Student: The target is ICEBs1 excisionase from Eubacteriales, with this sequence: MDDKVSVKTKEDYPIILTPSHVAEIMGCCSTSATKYINEANLELKRRGLLVNIIKNARIPRDRFFEIYGI

The starting nanobody, numbered sequentially along the chain, is: QVQLQESGGGLVQAGGSLRLSCAASGGISSIKYMAWFRQAPGKAREFAAGILVKSGRTDYEDSVKGRFTISRDNAKNTMYLQMNSLKPEDTAVYYCAAAVRIPFFGGDPAKEMDYWGKGTQVTVSS

Tutor: All structures and binding effects here are computed predictions, not laboratory measurements.

Student: The first step makes the binder substitutions S55->W in CDR2 and F105->I in CDR3. S55 hydrogen-bonds to the backbone of target G69, and F105 rests against target E43, I67 and Y68. What happens?

Tutor: Predicted binding is essentially unchanged, so the starting design remains the running best. The variant cannot be placed reliably on the target, leaving its contacts unknown.

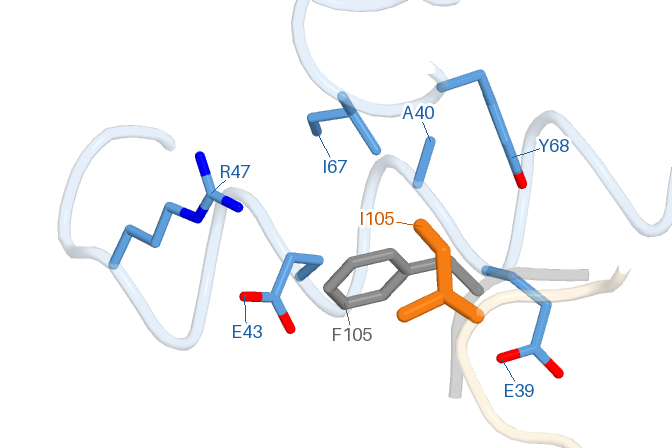
F105->I beside target E39, A40, E43, R47, I67 and Y68, with the old side chain gray, the new one orange and target residues blue. Only one of the repeated predictions is pictured each time, with dashes for its possible hydrogen bonds; the text counts only contacts that most of the models share.

Student: What about S55->E and F105->Y, at the same positions?

Tutor: The predicted effect is negative. The pair adds a negative charge and a ring hydroxyl, but without a trustworthy structure, neither can be singled out.

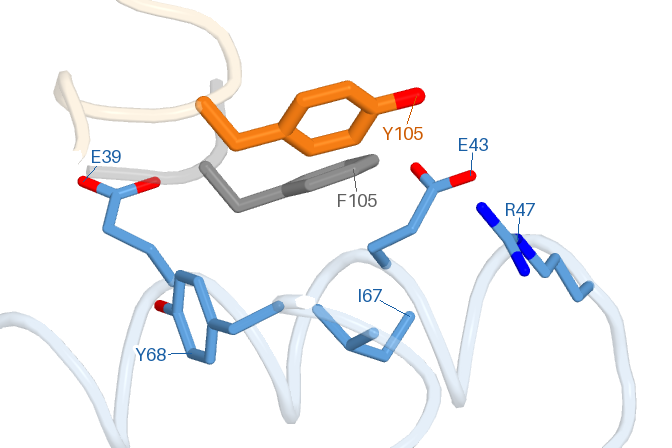
F105->Y, overlaid on the earlier pose, with target E39, E43, R47, I67 and Y68.

Student: Next come R57->N and I102->L. Binder R57 hydrogen-bonds to the target backbone at E66 and I67 and touches G69, close to the like charge of target R47. Binder I102 contacts target M26 and Y68, and its backbone bonds to Y36.

Tutor: This variant is predicted to bind more weakly. Its placement is uncertain, but any relief from charge repulsion may be outweighed by losing arginine's reach or isoleucine's shape.

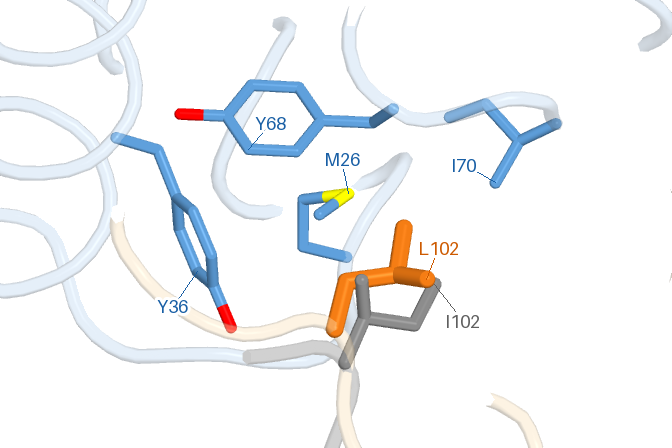
I102->L with target M26, Y36, Y68 and I70.

Student: How do P103->D and F104->I fare? In CDR3, P103 only grazes target Y36 and Y68, while F104 lies against target S32, K35 and Y36.

Tutor: They are computed to be unfavorable. No dependable pose emerges, though proline may stiffen the loop usefully, and a flat ring may cover that target helix better than isoleucine.

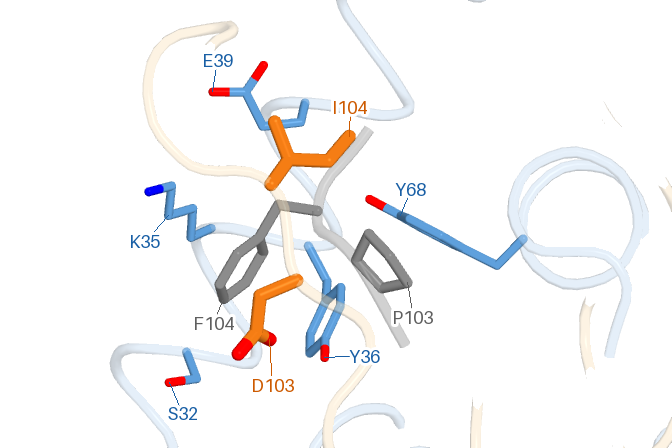
P103->D and F104->I, overlaid on the earlier pose, with target S32, K35, Y36, E39 and Y68.

Student: Suppose I102->L is paired with P103->I, changing the residues beside target M26, Y36 and Y68.

Tutor: Weaker binding is predicted, with the contacts unresolved. Leucine at 102 now appears in two losing variants, which suggests that branching matters, although each has another substitution.

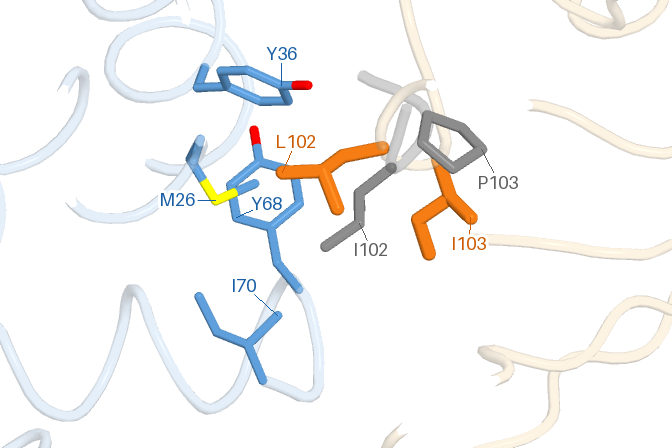
I102->L and P103->I, overlaid on the earlier pose, with target M26, Y36, Y68 and I70.

Student: And P103->A with F104->V, where both original residues meet target Y36?

Tutor: The predicted effect is negative here too. The geometry is unclear, but a looser loop or the loss of a broad aromatic surface could again be responsible.

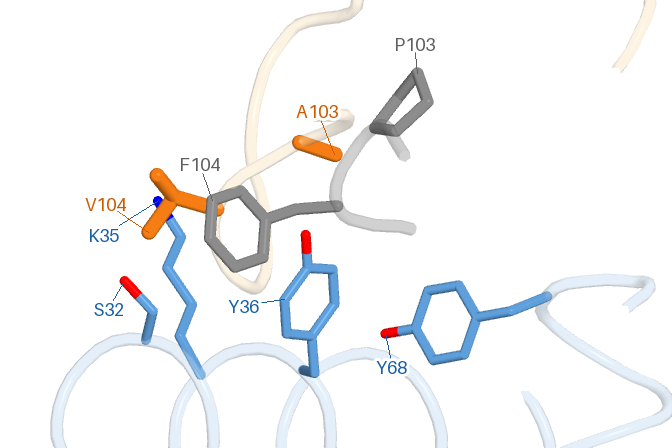
P103->A and F104->V, overlaid on the earlier pose, with target S32, K35, Y36 and Y68.

Student: The next step combines L52->S, F104->E and F105->I. L52 in CDR2 leans on target G69, and the phenylalanines cover the patches around target Y36 and I67.

Tutor: The combination is computed to be unfavorable. There is no reliable structure to inspect, but removing so much nonpolar surface while adding a charge could plausibly weaken packing.

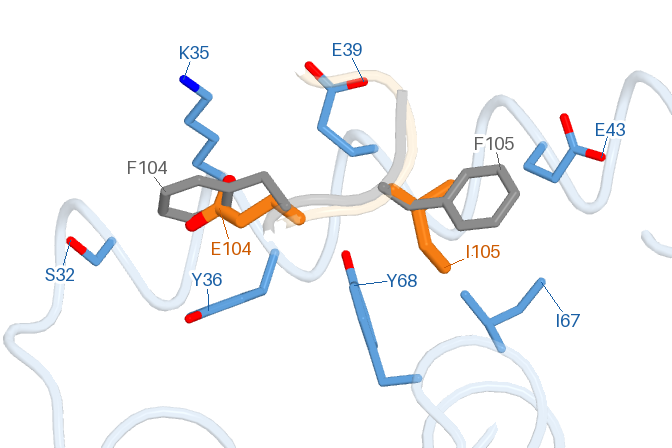
F104->E and F105->I, overlaid on the earlier pose, with target S32, K35, Y36, E39, E43, I67 and Y68.

Student: What of K32->E and R101->K? Binder K32, in CDR1, brushes target M26, and R101, in CDR3, brushes target C28, S32 and Y36.

Tutor: The nanobody is predicted to bind more weakly. One substitution reverses a charge and the other preserves it, but such light contacts and an uncertain pose leave the loss unexplained.

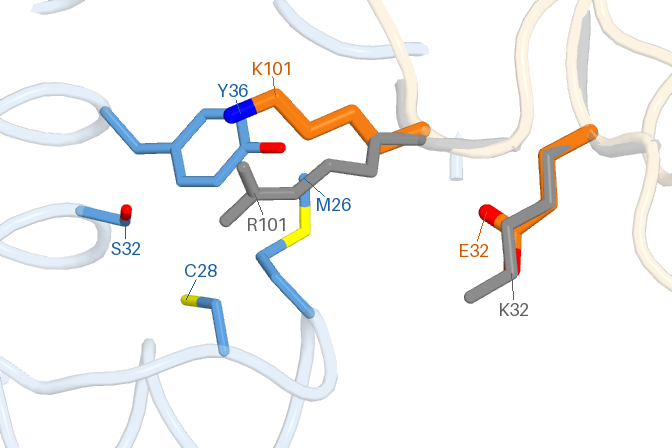
K32->E and R101->K, overlaid on the earlier pose, with target M26, C28, S32 and Y36.

Student: R101->I and P103->K move a positive charge along CDR3, between positions that lightly touch target Y36. Does that matter?

Tutor: It does, and the predicted effect is negative. The new contacts are unknown, though the result fits the idea that P103 shapes the loop.

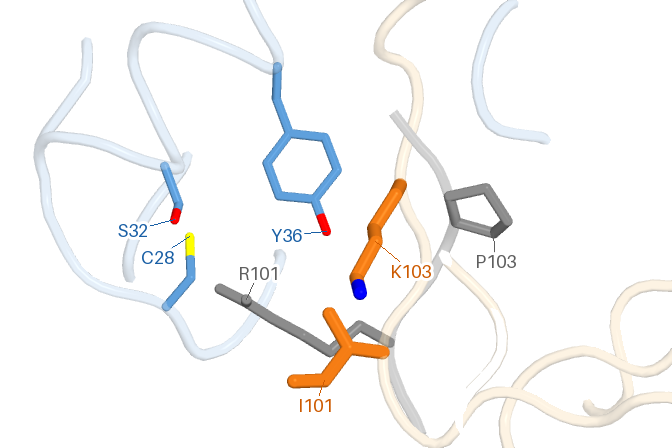
R101->I and P103->K, overlaid on the earlier pose, with target C28, S32 and Y36.

Student: Then I102->W and P103->L put larger side chains by target M26, Y36 and Y68.

Tutor: That pair is computed to be unfavorable, and its position on the target is unsettled. Tryptophan may crowd the space isoleucine occupies, or losing proline may be the cost.

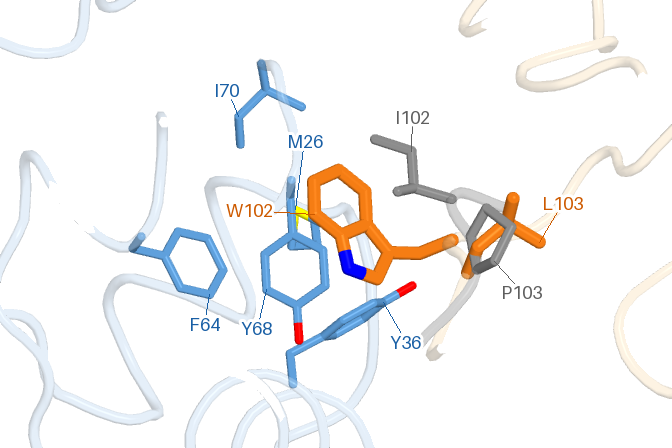
I102->W and P103->L, overlaid on the earlier pose, with target M26, Y36, F64, Y68 and I70.

Student: What about S55->N with F105->I? These replace the serine bonded to target G69 and the ring against target E43, I67 and Y68.

Tutor: This design is predicted to bind more tightly and becomes the running best. N55 keeps the bond to the target's G69 backbone, while I105 retains the ring's partners and adds target E39. Binder R57 loses its bonds to target E66 and I67, and I102 loses its packing against target Y68. The first step also had I105, so asparagine evidently suits position 55 better than tryptophan, perhaps because a small amide fits beside exposed backbone.

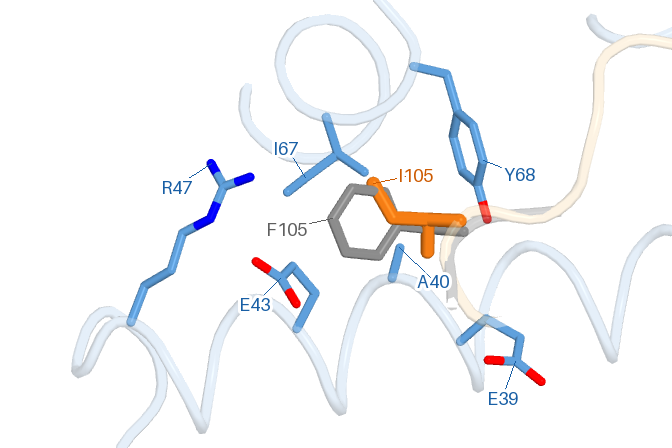
F105->I with target E39, A40, E43, R47, I67 and Y68.

Student: On that design come L52->F and I102->A. Binder L52 sits by target G69, while I102 still contacts target M26 and bonds through its backbone to Y36.

Tutor: The predicted effect is negative. Without a credible pose, the reason is a guess: alanine may be too short to reach target M26, or phenylalanine too bulky at 52.

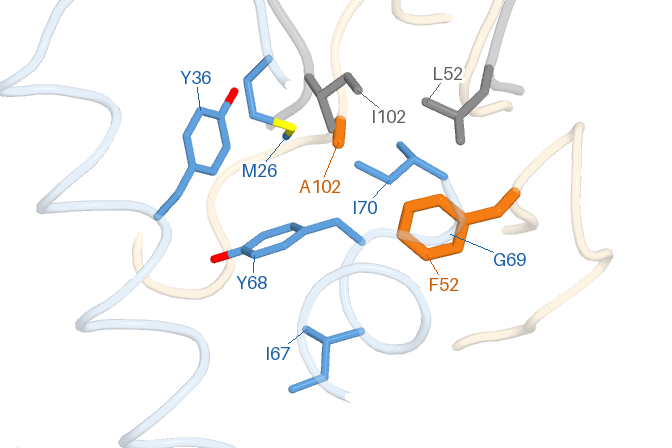
L52->F and I102->A with target M26, Y36, I67, Y68, G69 and I70.

Student: Next are K54->R, R101->Y and G106->N. K54 in CDR2 has no consistent contact, R101 skims target S32 and Y36, and the backbone of G106 in CDR3 hydrogen-bonds to target E39.

Tutor: Together they are computed to be favorable, and all three enter the running best. The binder shifts. R54 bonds to the backbone of target I25 and touches I70, Y101 lies against target S32, K35 and Y36, and N106 just reaches target R47. Binder F104 trades target K35 for E39 and A40, and I102 regains target Y68, while binder K32 and N55 lose their bonds to target M26 and G69, respectively. Broader packing may explain the gain, but no single substitution can claim it.

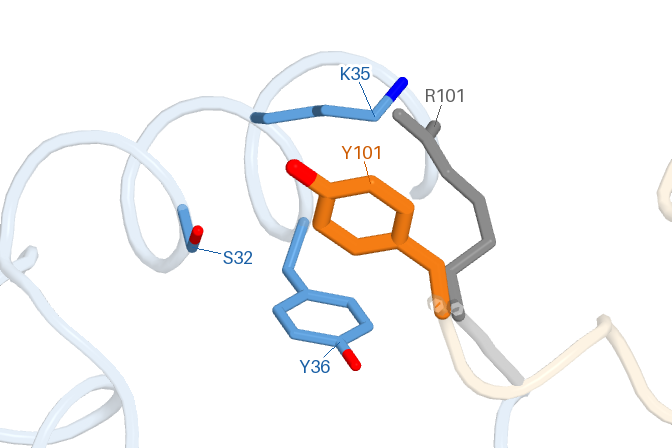
R101->Y, with the old binder overlaid on the new pose, beside target S32, K35 and Y36.

Student: How about I28->T and L52->S? I28 in CDR1 has no stable partner on the target, and L52 now only grazes target G69.

Tutor: The predicted effect is about neutral, so the running best stands. Neither new residue holds a contact. Binder N55 gains target I70, while R57 loses its bond to target G69 and I102 its packing on target Y68. Both substituted positions seem peripheral in this pose.

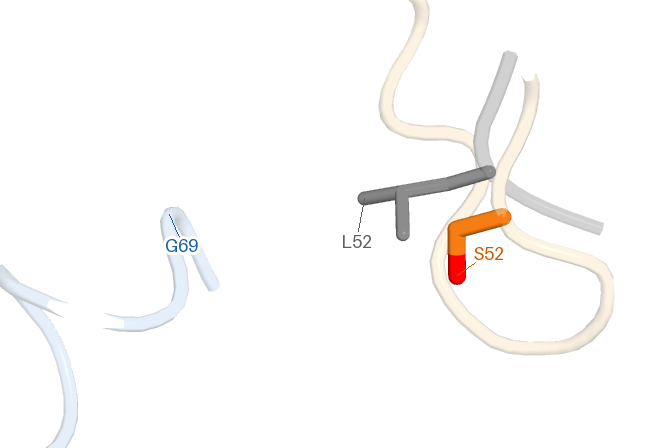
L52->S near target G69.

Student: And if I28->T and L52->S are joined by V100->D? That CDR3 valine makes only glancing contact with target Y36.

Tutor: This variant is predicted to bind far more weakly. D100 still just skims target Y36, but binder R54 and R57 lose their bonds to target I25 and G69, and Y101 loses target S32. Only V100->D distinguishes this from the previous step, so it appears responsible. A charge may disturb the loop where valine supports it.

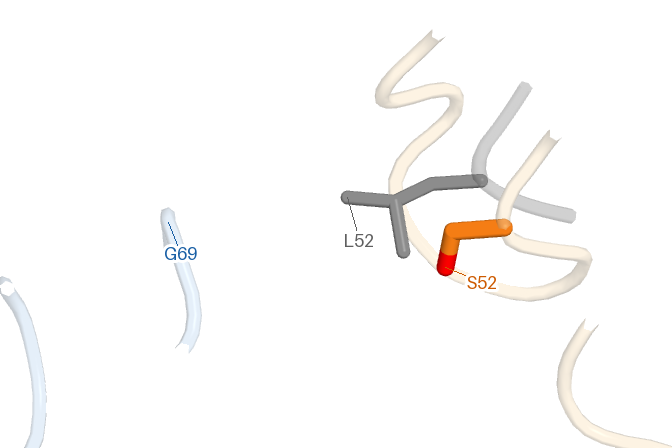
L52->S beside target G69.

Student: What do L52->S and V100->D do with I28 left in place, changing only the light contacts to target G69 and Y36?

Tutor: They are computed to be unfavorable, though less severely. S52 makes no lasting contact and D100 stays marginal. Binder N55 picks up target I70, and R57 loses its bond to target G69. Aspartate is again the likely cause, but the contacts do not clearly explain why I28 should matter.

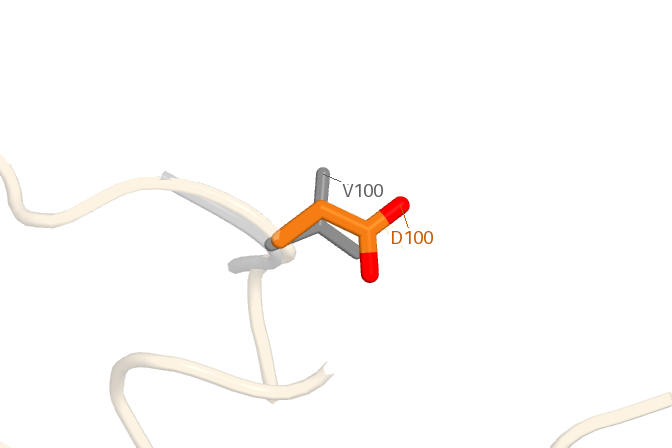
V100->D, with no target residue close enough to be drawn.

Student: Now consider Y101->K and N106->Y. Binder Y101 covers target S32, K35 and Y36, whereas N106 hardly meets target R47.

Tutor: The predicted effect is positive, giving a new running best. The pose shifts, and K101 only brushes target S32 and Y36. Y106 nestles against target E39 and L42, hydrogen-bonds to both side chain and backbone of E43, and bonds to E39 through its own backbone. Binder F104 gains target K35 and Y36, and N55 recovers its bond to target G69. Binder R54 and R57 lose their bonds to the target backbone, and I102 loses target Y68. Tyrosine's mix of ring and polar groups probably suits this partly nonpolar, partly acidic helix, although its effect is not isolated.

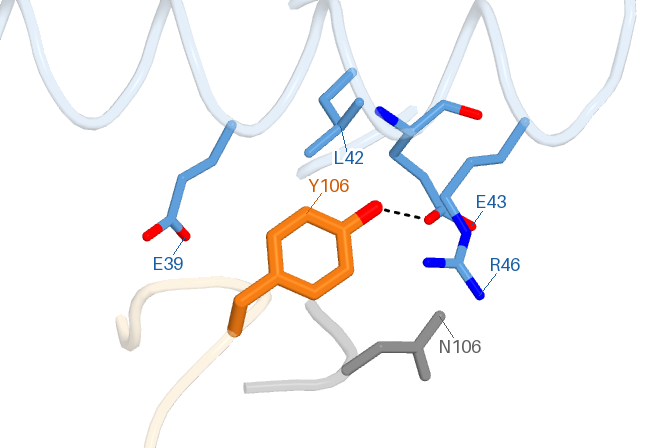
N106->Y, with the old binder overlaid on the new pose, beside target E39, L42, E43 and R46.

Student: What follows from L52->I, I105->P and Y106->L? Binder L52 grazes target Y68, G69 and I70. I105 contacts target E39, A40, E43, I67 and Y68 and, like Y106, bonds to E39 through its backbone.

Tutor: They are computed to be strongly unfavorable, and no convincing pose results. Proline lacks a backbone NH and leucine lacks tyrosine's ring and hydroxyl, so the network around target E39 and E43 may collapse.

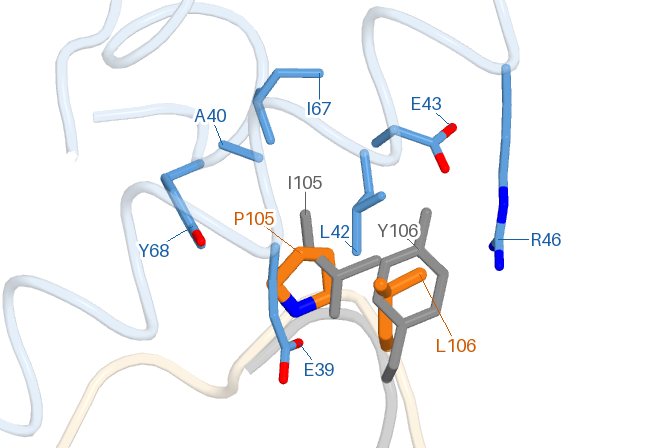
I105->P and Y106->L with target E39, A40, L42, E43, R46, I67 and Y68.

Student: And V100->D with K101->Y? Binder V100 now has no regular target contact, and K101 lightly touches target S32 and Y36.

Tutor: Much weaker binding is predicted, with the new contacts undetermined. Tyrosine at 101 belonged to an earlier running best, whereas every variant with D100 loses, so suspicion falls mainly on aspartate.

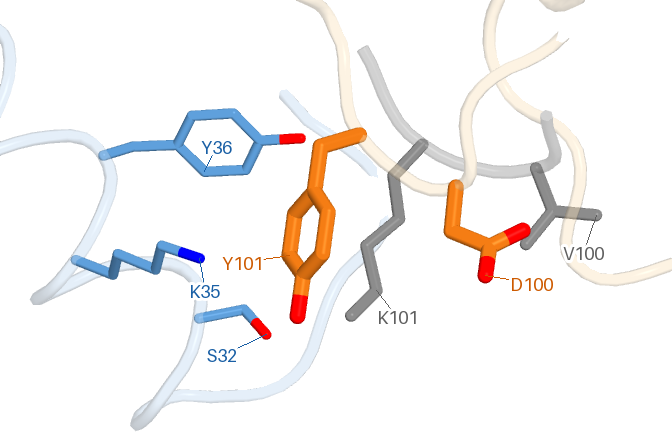
V100->D and K101->Y with target S32, K35 and Y36.

Student: Which design is best overall?

Tutor: The one carrying K54->R, S55->N, R101->K, F105->I and G106->Y. It is predicted to bind far more tightly than the start, with moderate confidence in the modelled interface. Its sequence is: QVQLQESGGGLVQAGGSLRLSCAASGGISSIKYMAWFRQAPGKAREFAAGILVRNGRTDYEDSVKGRFTISRDNAKNTMYLQMNSLKPEDTAVYYCAAAVKIPFIYGDPAKEMDYWGKGTQVTVSS

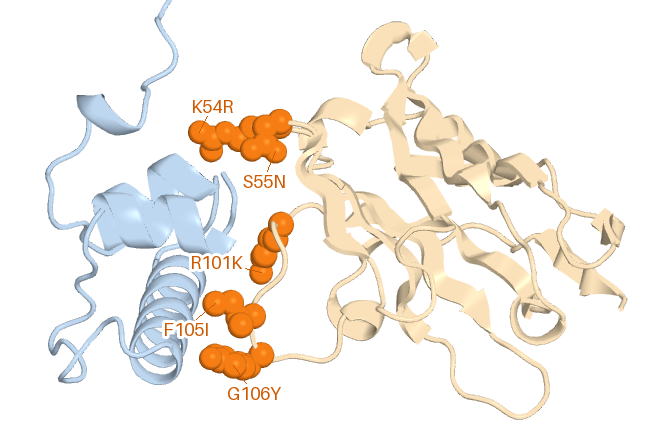
The final complex, with the target pale blue, the binder pale orange and side chains that differ from the start as orange spheres.

Student: So what does this target want from a binder?

Tutor: The predictions favor an interface carried mainly by CDR3. They place isoleucine at 102 against target M26, an aromatic ring at 104 across target K35, Y36 and E39, a branched nonpolar residue at 105 reaching target A40, I67 and Y68, and tyrosine at 106 beside target L42 and E43. The loop's backbone should stay free to bond to target Y36 and E39. In CDR2, they favor a small hydrogen-bonding residue at 55 for target G69, with arginines at 54 and 57 resting on target I70 and G69.

The clearest thing to avoid is aspartate at binder position 100, despite its scant contact. Replacing I102, P103 or F104, or combining proline at 105 with leucine at 106, is also disfavored, though those predictions all come from substitutions made together.